Student: The surface in question belongs to peptide methionine sulfoxide reductase MsrB, where a nanobody covers a patch of strands and loops bearing aromatic, aliphatic and charged side chains.

The target sequence is: MMGKVSKNNSGSIPDEEWKNKLTPEQYRVLRERGTEAPFTGKYYSSKEIGVYRCAACGQELFSSETKFDSGTGWPSFTDPMNLKNIELKEDDSLGMRRTEVLCKKCGSHLGHVFDDGPRDKGGKRYCINSCSLDFKGDKK

The starting nanobody is: QLQLVESGGGLVQAGGSMRLSCAASGTINYYAIGWHRQAPGKQRELVAKIMGTSTKYDDSVKGRFTISRDNTKNTVYLQMNSLKVEDTAVYYCAAQISMDANKWYWGQGTQVTVSS

Numbering runs sequentially along each chain, with no antibody scheme. How do the two meet?

Tutor: All structures and binding effects here are computed predictions, not experimental measurements. In the binder's CDR3, S98 and M99 make backbone hydrogen bonds to target R98, and M99 lies against target T35, W74, F114 and C127. Y30 in CDR1 touches target loops, while M51 in CDR2 meets target M96, R98 and F114. Each candidate is compared with the incumbent, the best design so far.

Student: What does A32N+S98G+M99F do to the strength of the complex?

Tutor: It weakens it, by prediction. No reliable pose emerges, so the new contacts are unknown. A32 in CDR1 only grazes target L94, making the better-connected CDR3 positions likelier causes, but the swaps cannot be separated.

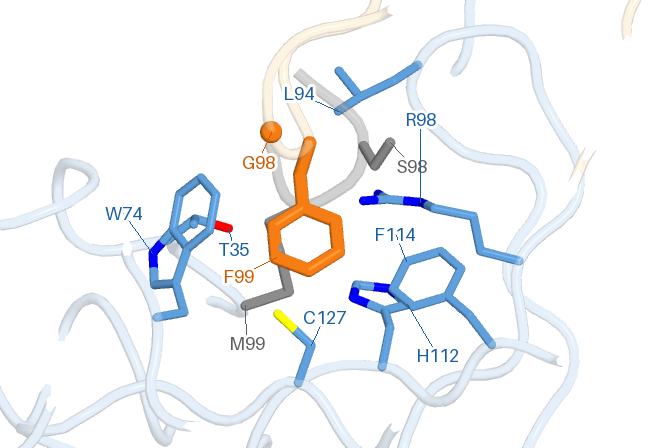
M99F and S98G near target W74, R98 and F114, with old side chains gray, new ones orange and target residues blue. Throughout, dashed lines are the polar contacts of just the one model drawn; the text goes by what most predictions agree on, which may be fewer bonds.

Student: How does S98W affect the thermodynamic favourability of binding?

Tutor: Predicted favourability goes down. Serine rests against target F114, whereas the tryptophan candidate has no dependable pose. Its large double ring may be hard to accommodate.

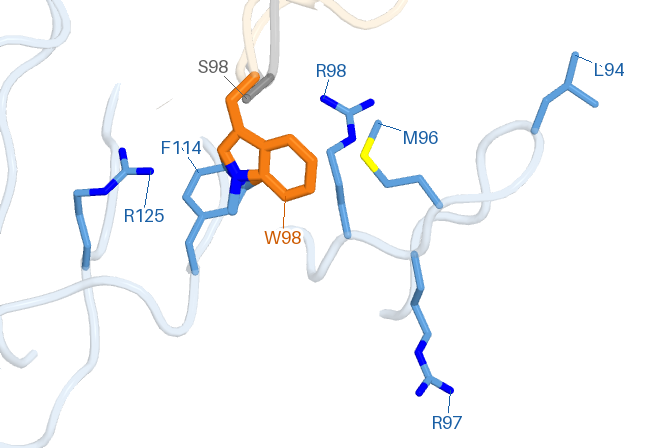
S98W beside target M96, R98, F114 and R125.

Student: And S98T, good idea or bad idea?

Tutor: Good idea: predicted affinity rises, and this becomes the incumbent. Threonine keeps the backbone bond to target R98 and the contact with target F114, while binder K56 leaves target G95. The extra methyl may improve packing or steady the loop, though the contacts don't settle it.

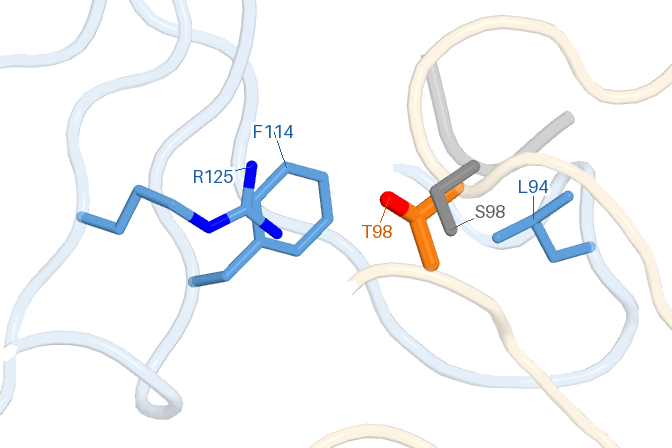
S98T beside target L94, F114 and R125.

Student: Is Y30E+T53Y+S54T bad news for binding?

Tutor: Yes, modelled binding suffers greatly, with no trustworthy pose. In the incumbent, Y30 lies against target S70, T72, D116 and R125. In CDR2, T53 hydrogen-bonds to target D115, and S54 hardly reaches the target. Losing the ring or that bond could hurt, as could putting glutamate near target D116.

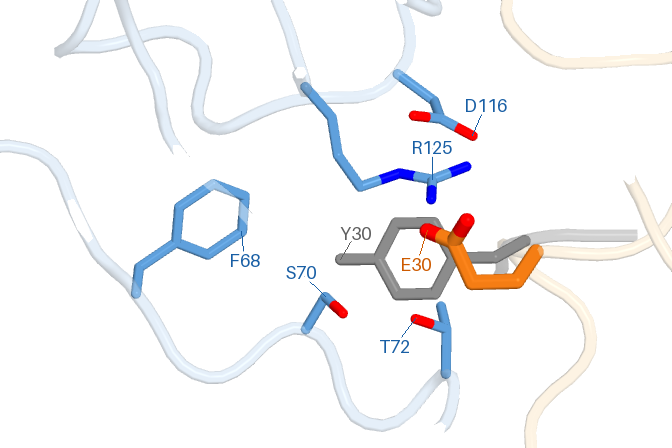
Y30E, laid onto the earlier design's pose, near target S70, T72, D116 and R125.

Student: Would M51A+T98G+A101P be a gain or a loss?

Tutor: A large predicted loss, and the candidate cannot be placed reliably. Binder M51 and T98 both touch target F114 in the incumbent, and A101 in CDR3 meets target S93. Trimming side chains removes packing surface, and glycine may loosen the loop, but no single swap can be blamed.

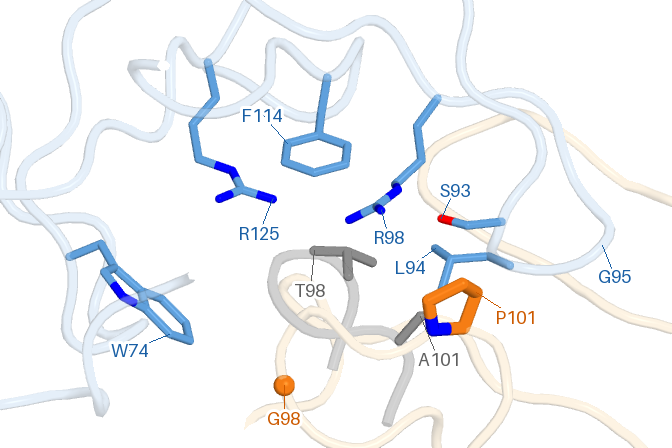
T98G and A101P, laid onto the earlier design's pose, near target S93, R98 and F114.

Student: What does I97Y do to the strength of the complex?

Tutor: It weakens the modelled complex. At this CDR3 position, tyrosine keeps isoleucine's contact with target W74 and adds target P38 and T72. Binder M99 also reaches target I128, but binder T53 loses its hydrogen bond to target D115. The larger ring may gain contacts at the expense of fit elsewhere.

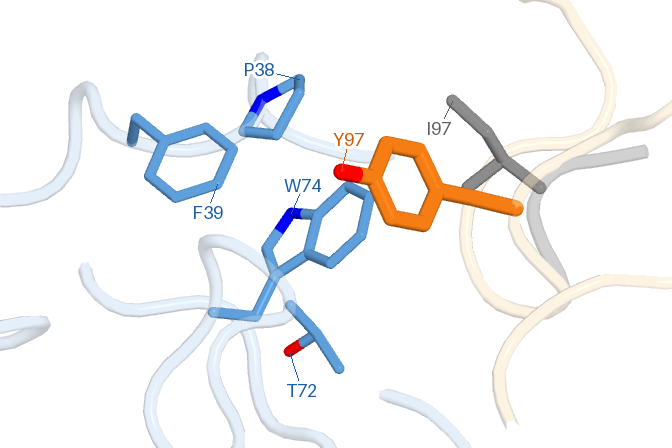
I97Y among target P38, F39, T72 and W74.

Student: How is the favourability of binding affected by T98L+N102T+K103L?

Tutor: It goes up in the predictions, and all three CDR3 swaps carry forward. L98 retains target F114 and the backbone bond to target R98, and adds target M96. Where N102 and K103 have no lasting contact, T102 meets target L94 and L103 meets target P38.

The pose also shifts. Binder N29 hydrogen-bonds to the backbone of target D116, and binder M99 and A101 reach target I128 and M96 respectively, while CDR2 gives up some packing and its bond to target D115. Better coverage of nonpolar surface plausibly explains the result, but the credit belongs to the set.

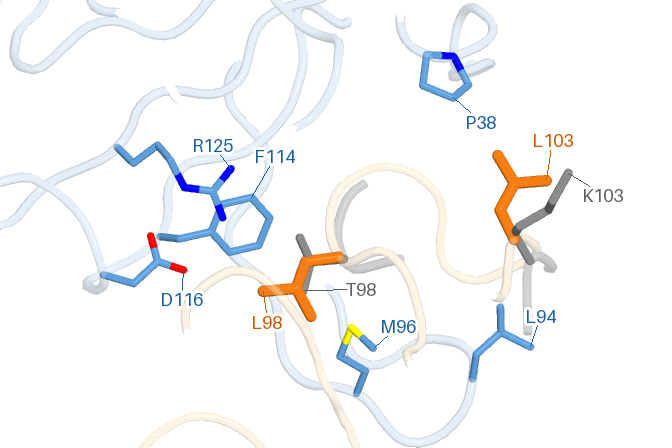
T98L and K103L with target P38, L94, M96 and F114.

Student: Q96S, good idea or bad idea for binding?

Tutor: Bad idea; predicted binding drops sharply. Q96 in the binder's CDR3 leans on target M96, which the shorter serine only brushes. Binder L98 also loses target M96, and binder N29 its bond to target D116, although binder D100 gains target W74. Glutamine's length may support the surrounding fit.

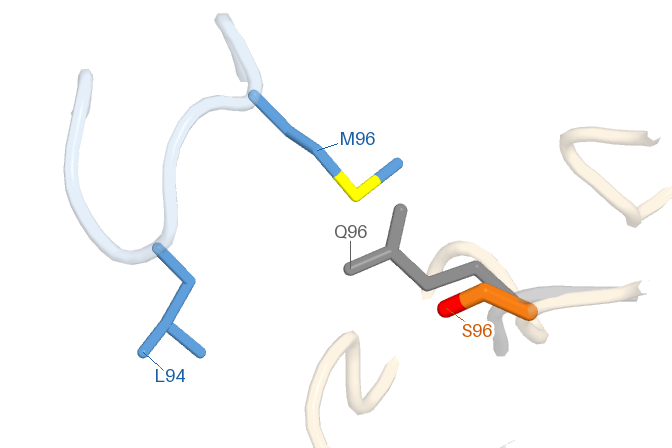
Q96S near target L94 and M96.

Student: Is A101P bad news for binding?

Tutor: No, good news: computed binding rises, and proline joins the incumbent. It keeps alanine's contacts with target L94 and M96 and adds target R98. Its ring offers more nonpolar surface and restricts the backbone, either of which could help. This same swap appears in an earlier losing combination, so a group's result can hide a useful member.

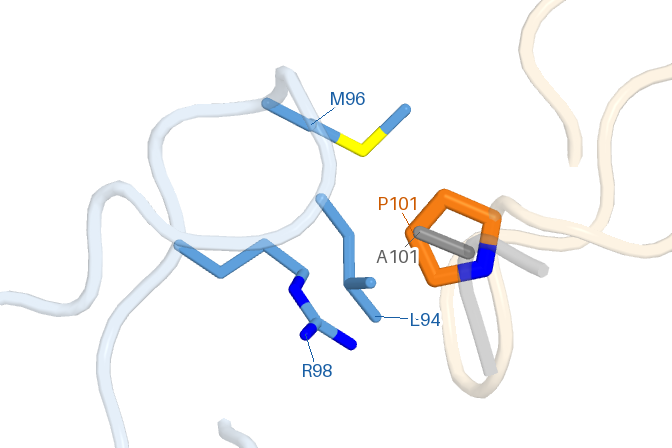
A101P beside target L94, M96 and R98.

Student: Would M51A alone be a gain or a loss?

Tutor: Neither one: predicted binding is about the same, and the incumbent keeps M51. Alanine gives up methionine's contact with target M96, suggesting that this CDR2 contact contributes little in the present pose.

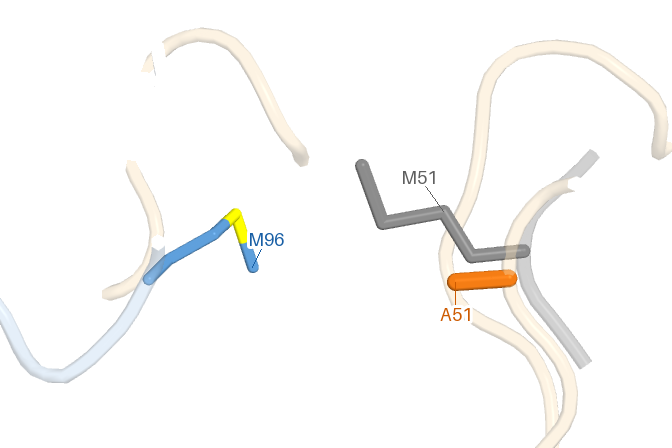
M51A near target M96.

Student: What does Y30W+M99A+P101E do to the strength of the complex?

Tutor: It is predicted to weaken it greatly, leaving no credible pose. Alanine probably cannot match methionine's reach to target T35, W74, C127 and I128. Meanwhile, glutamate puts charge where proline meets target L94 and M96, and tryptophan enlarges the ring beside target T72. Any of these could contribute.

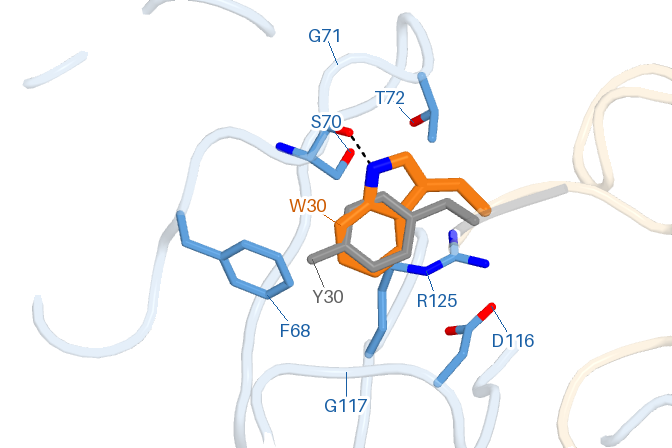
Y30W near target S70, T72, D116 and R125.

Student: How does L98D affect the favourability of binding?

Tutor: Computed favourability goes far down. Aspartate keeps the backbone bond and target F114, and even forms a salt bridge with target R125, while binder I97 and D100 gain packing. But it loses target M96 and sits near the negative target D116. Repulsion and the cost of stripping water from a charge probably outweigh the gains.

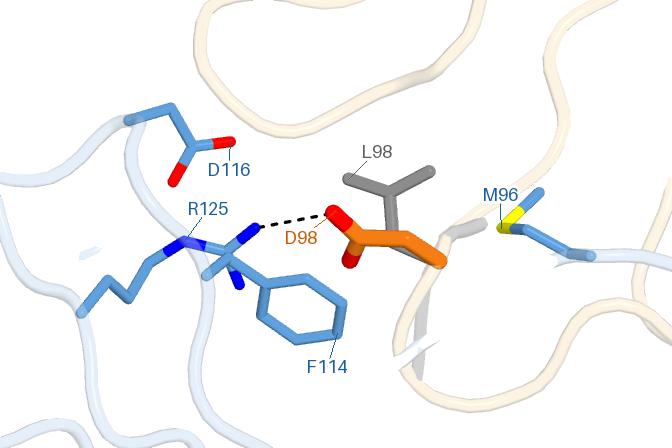
L98D among target M96, F114, D116 and R125.

Student: Is L98Q a good idea or a bad one?

Tutor: A bad one; expected binding drops steeply. Glutamine keeps leucine's contacts with target M96, R98 and F114 and adds a hydrogen bond to target R125, so the contacts alone don't explain it. Partly burying a polar amide may cost more than that bond returns.

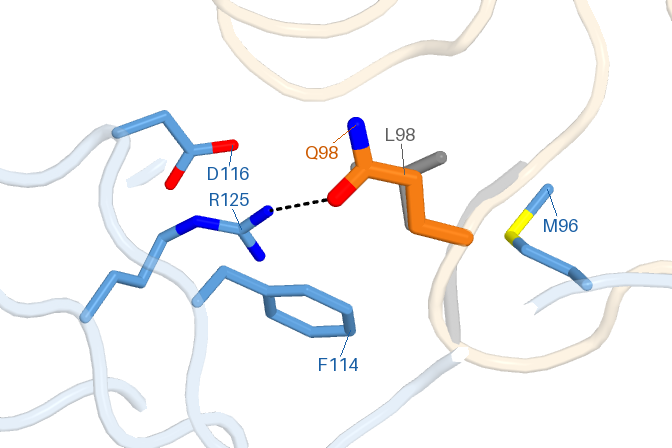
L98Q among target M96, F114, D116 and R125.

Student: Is Y30Q+Q96L+M99N bad news for binding?

Tutor: Yes, predicted binding suffers badly, and the pose is unresolved. The swaps remove the ring beside target T72 and R125, alter a partner of target M96, and put a short polar group where methionine meets target W74. Their separate costs are unknown.

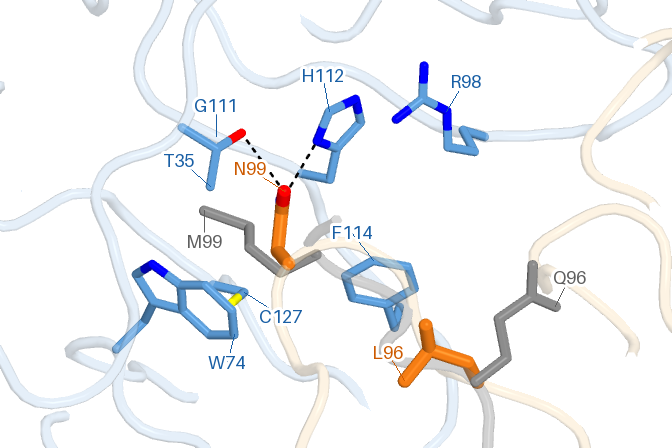
M99N and Q96L with target T35, W74, R98 and C127.

Student: Would Y30E+M51I+L98I be a gain or a loss?

Tutor: A heavy computed loss, with no convincing pose. Glutamate again replaces the tyrosine near target D116. Binder M51 and L98 both touch target M96, and isoleucine, branching close to the backbone, might fit differently there. Neither isoleucine can be judged alone from this.

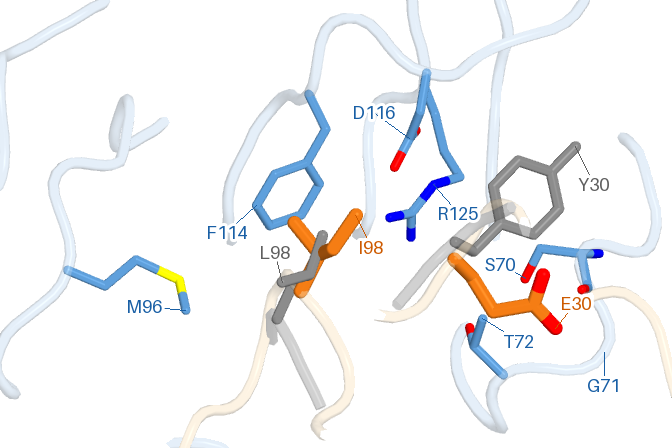
Y30E and L98I, laid onto the earlier design's pose, near target T72, M96, F114 and D116.

Student: What does Q96A do to the strength of the complex?

Tutor: It greatly weakens the predicted complex. Glutamine rests on target M96, while alanine makes no consistent target contact. Together with Q96S, this suggests that the position needs enough length to reach that methionine.

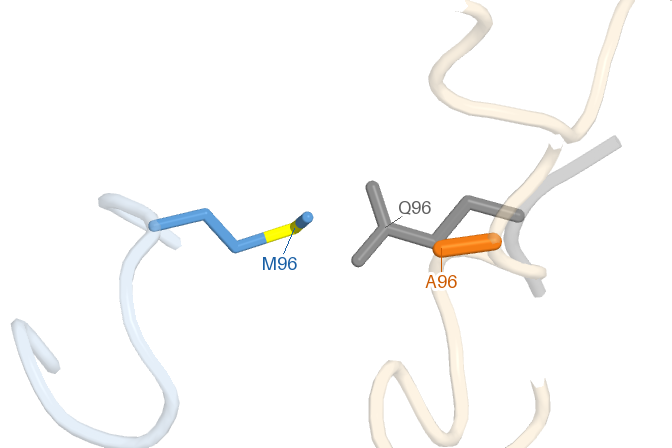
Q96A near target M96.

Student: How is the favourability of binding affected by I97P?

Tutor: Modelled favourability goes up, giving a new incumbent. Proline touches target W74, as isoleucine does. Nearby, binder D100 gains target T35 and W74, and binder T102 settles against target L94 again. Proline may hold CDR3 in a shape that presents its neighbours better.

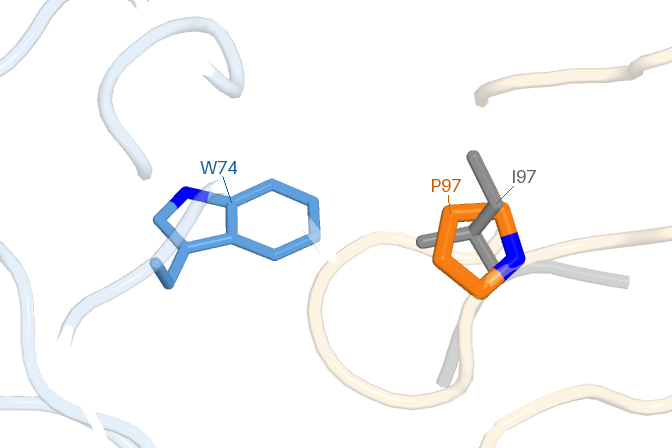
I97P beside target W74.

Student: L98Y, good idea or bad idea?

Tutor: Neither, really. Predicted binding holds about steady, and leucine stays. Tyrosine preserves the packing against target M96 and F114 and the backbone bond to target R98, so its ring seems able to supply similar nonpolar surface.

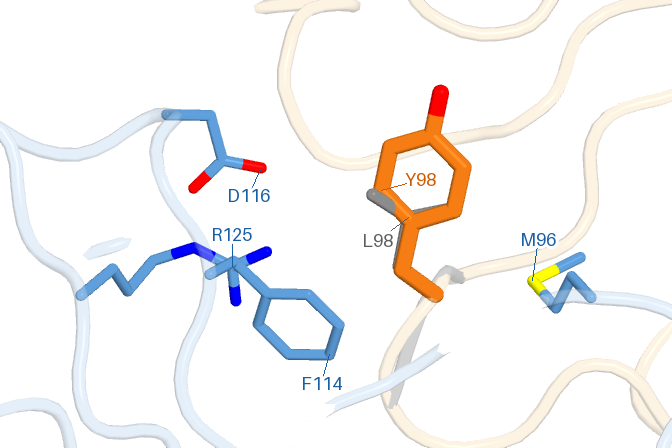
L98Y among target M96, F114, D116 and R125.

Student: Which design comes out best overall?

Tutor: The one carrying I97P+S98L+A101P+N102T+K103L, all in CDR3. It is predicted to bind far better than the start, with a confidently modelled interface.

Its sequence is: QLQLVESGGGLVQAGGSMRLSCAASGTINYYAIGWHRQAPGKQRELVAKIMGTSTKYDDSVKGRFTISRDNTKNTVYLQMNSLKVEDTAVYYCAAQPLMDPTLWYWGQGTQVTVSS

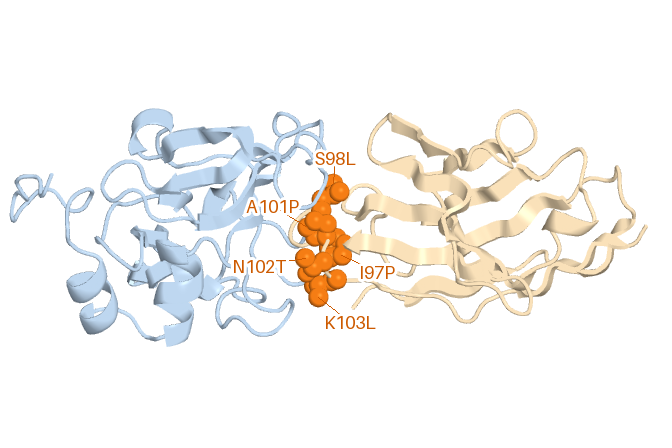
The whole final complex, with the target pale blue, the binder pale orange and side chains that differ from the start as orange spheres.

Student: So what does this target want from a binder?

Tutor: The predictions favor a largely nonpolar CDR3, with backbone hydrogen bonds from binder positions 98 and 99 to target R98. At binder position 98, leucine or tyrosine suits target M96 and F114. Proline is favored at 97, against target W74, and at 101, against target L94, M96 and R98. Binder position 96 appears to need glutamine's reach.

Binder T102 and L103 extend the interface to target L94 and P38, though their support comes from a combined swap. Binder M99, against target W74 and C127, and Y30, against target T72 and R125, look worth keeping, but they too change only alongside other swaps. The side chain of binder M51 seems dispensable.

The predictions argue against shortening binder position 96, placing tyrosine at 97, or placing aspartate, glutamine or tryptophan at 98. At that last position, they favor well-fitting nonpolar packing even over a new salt bridge or hydrogen bond to target R125.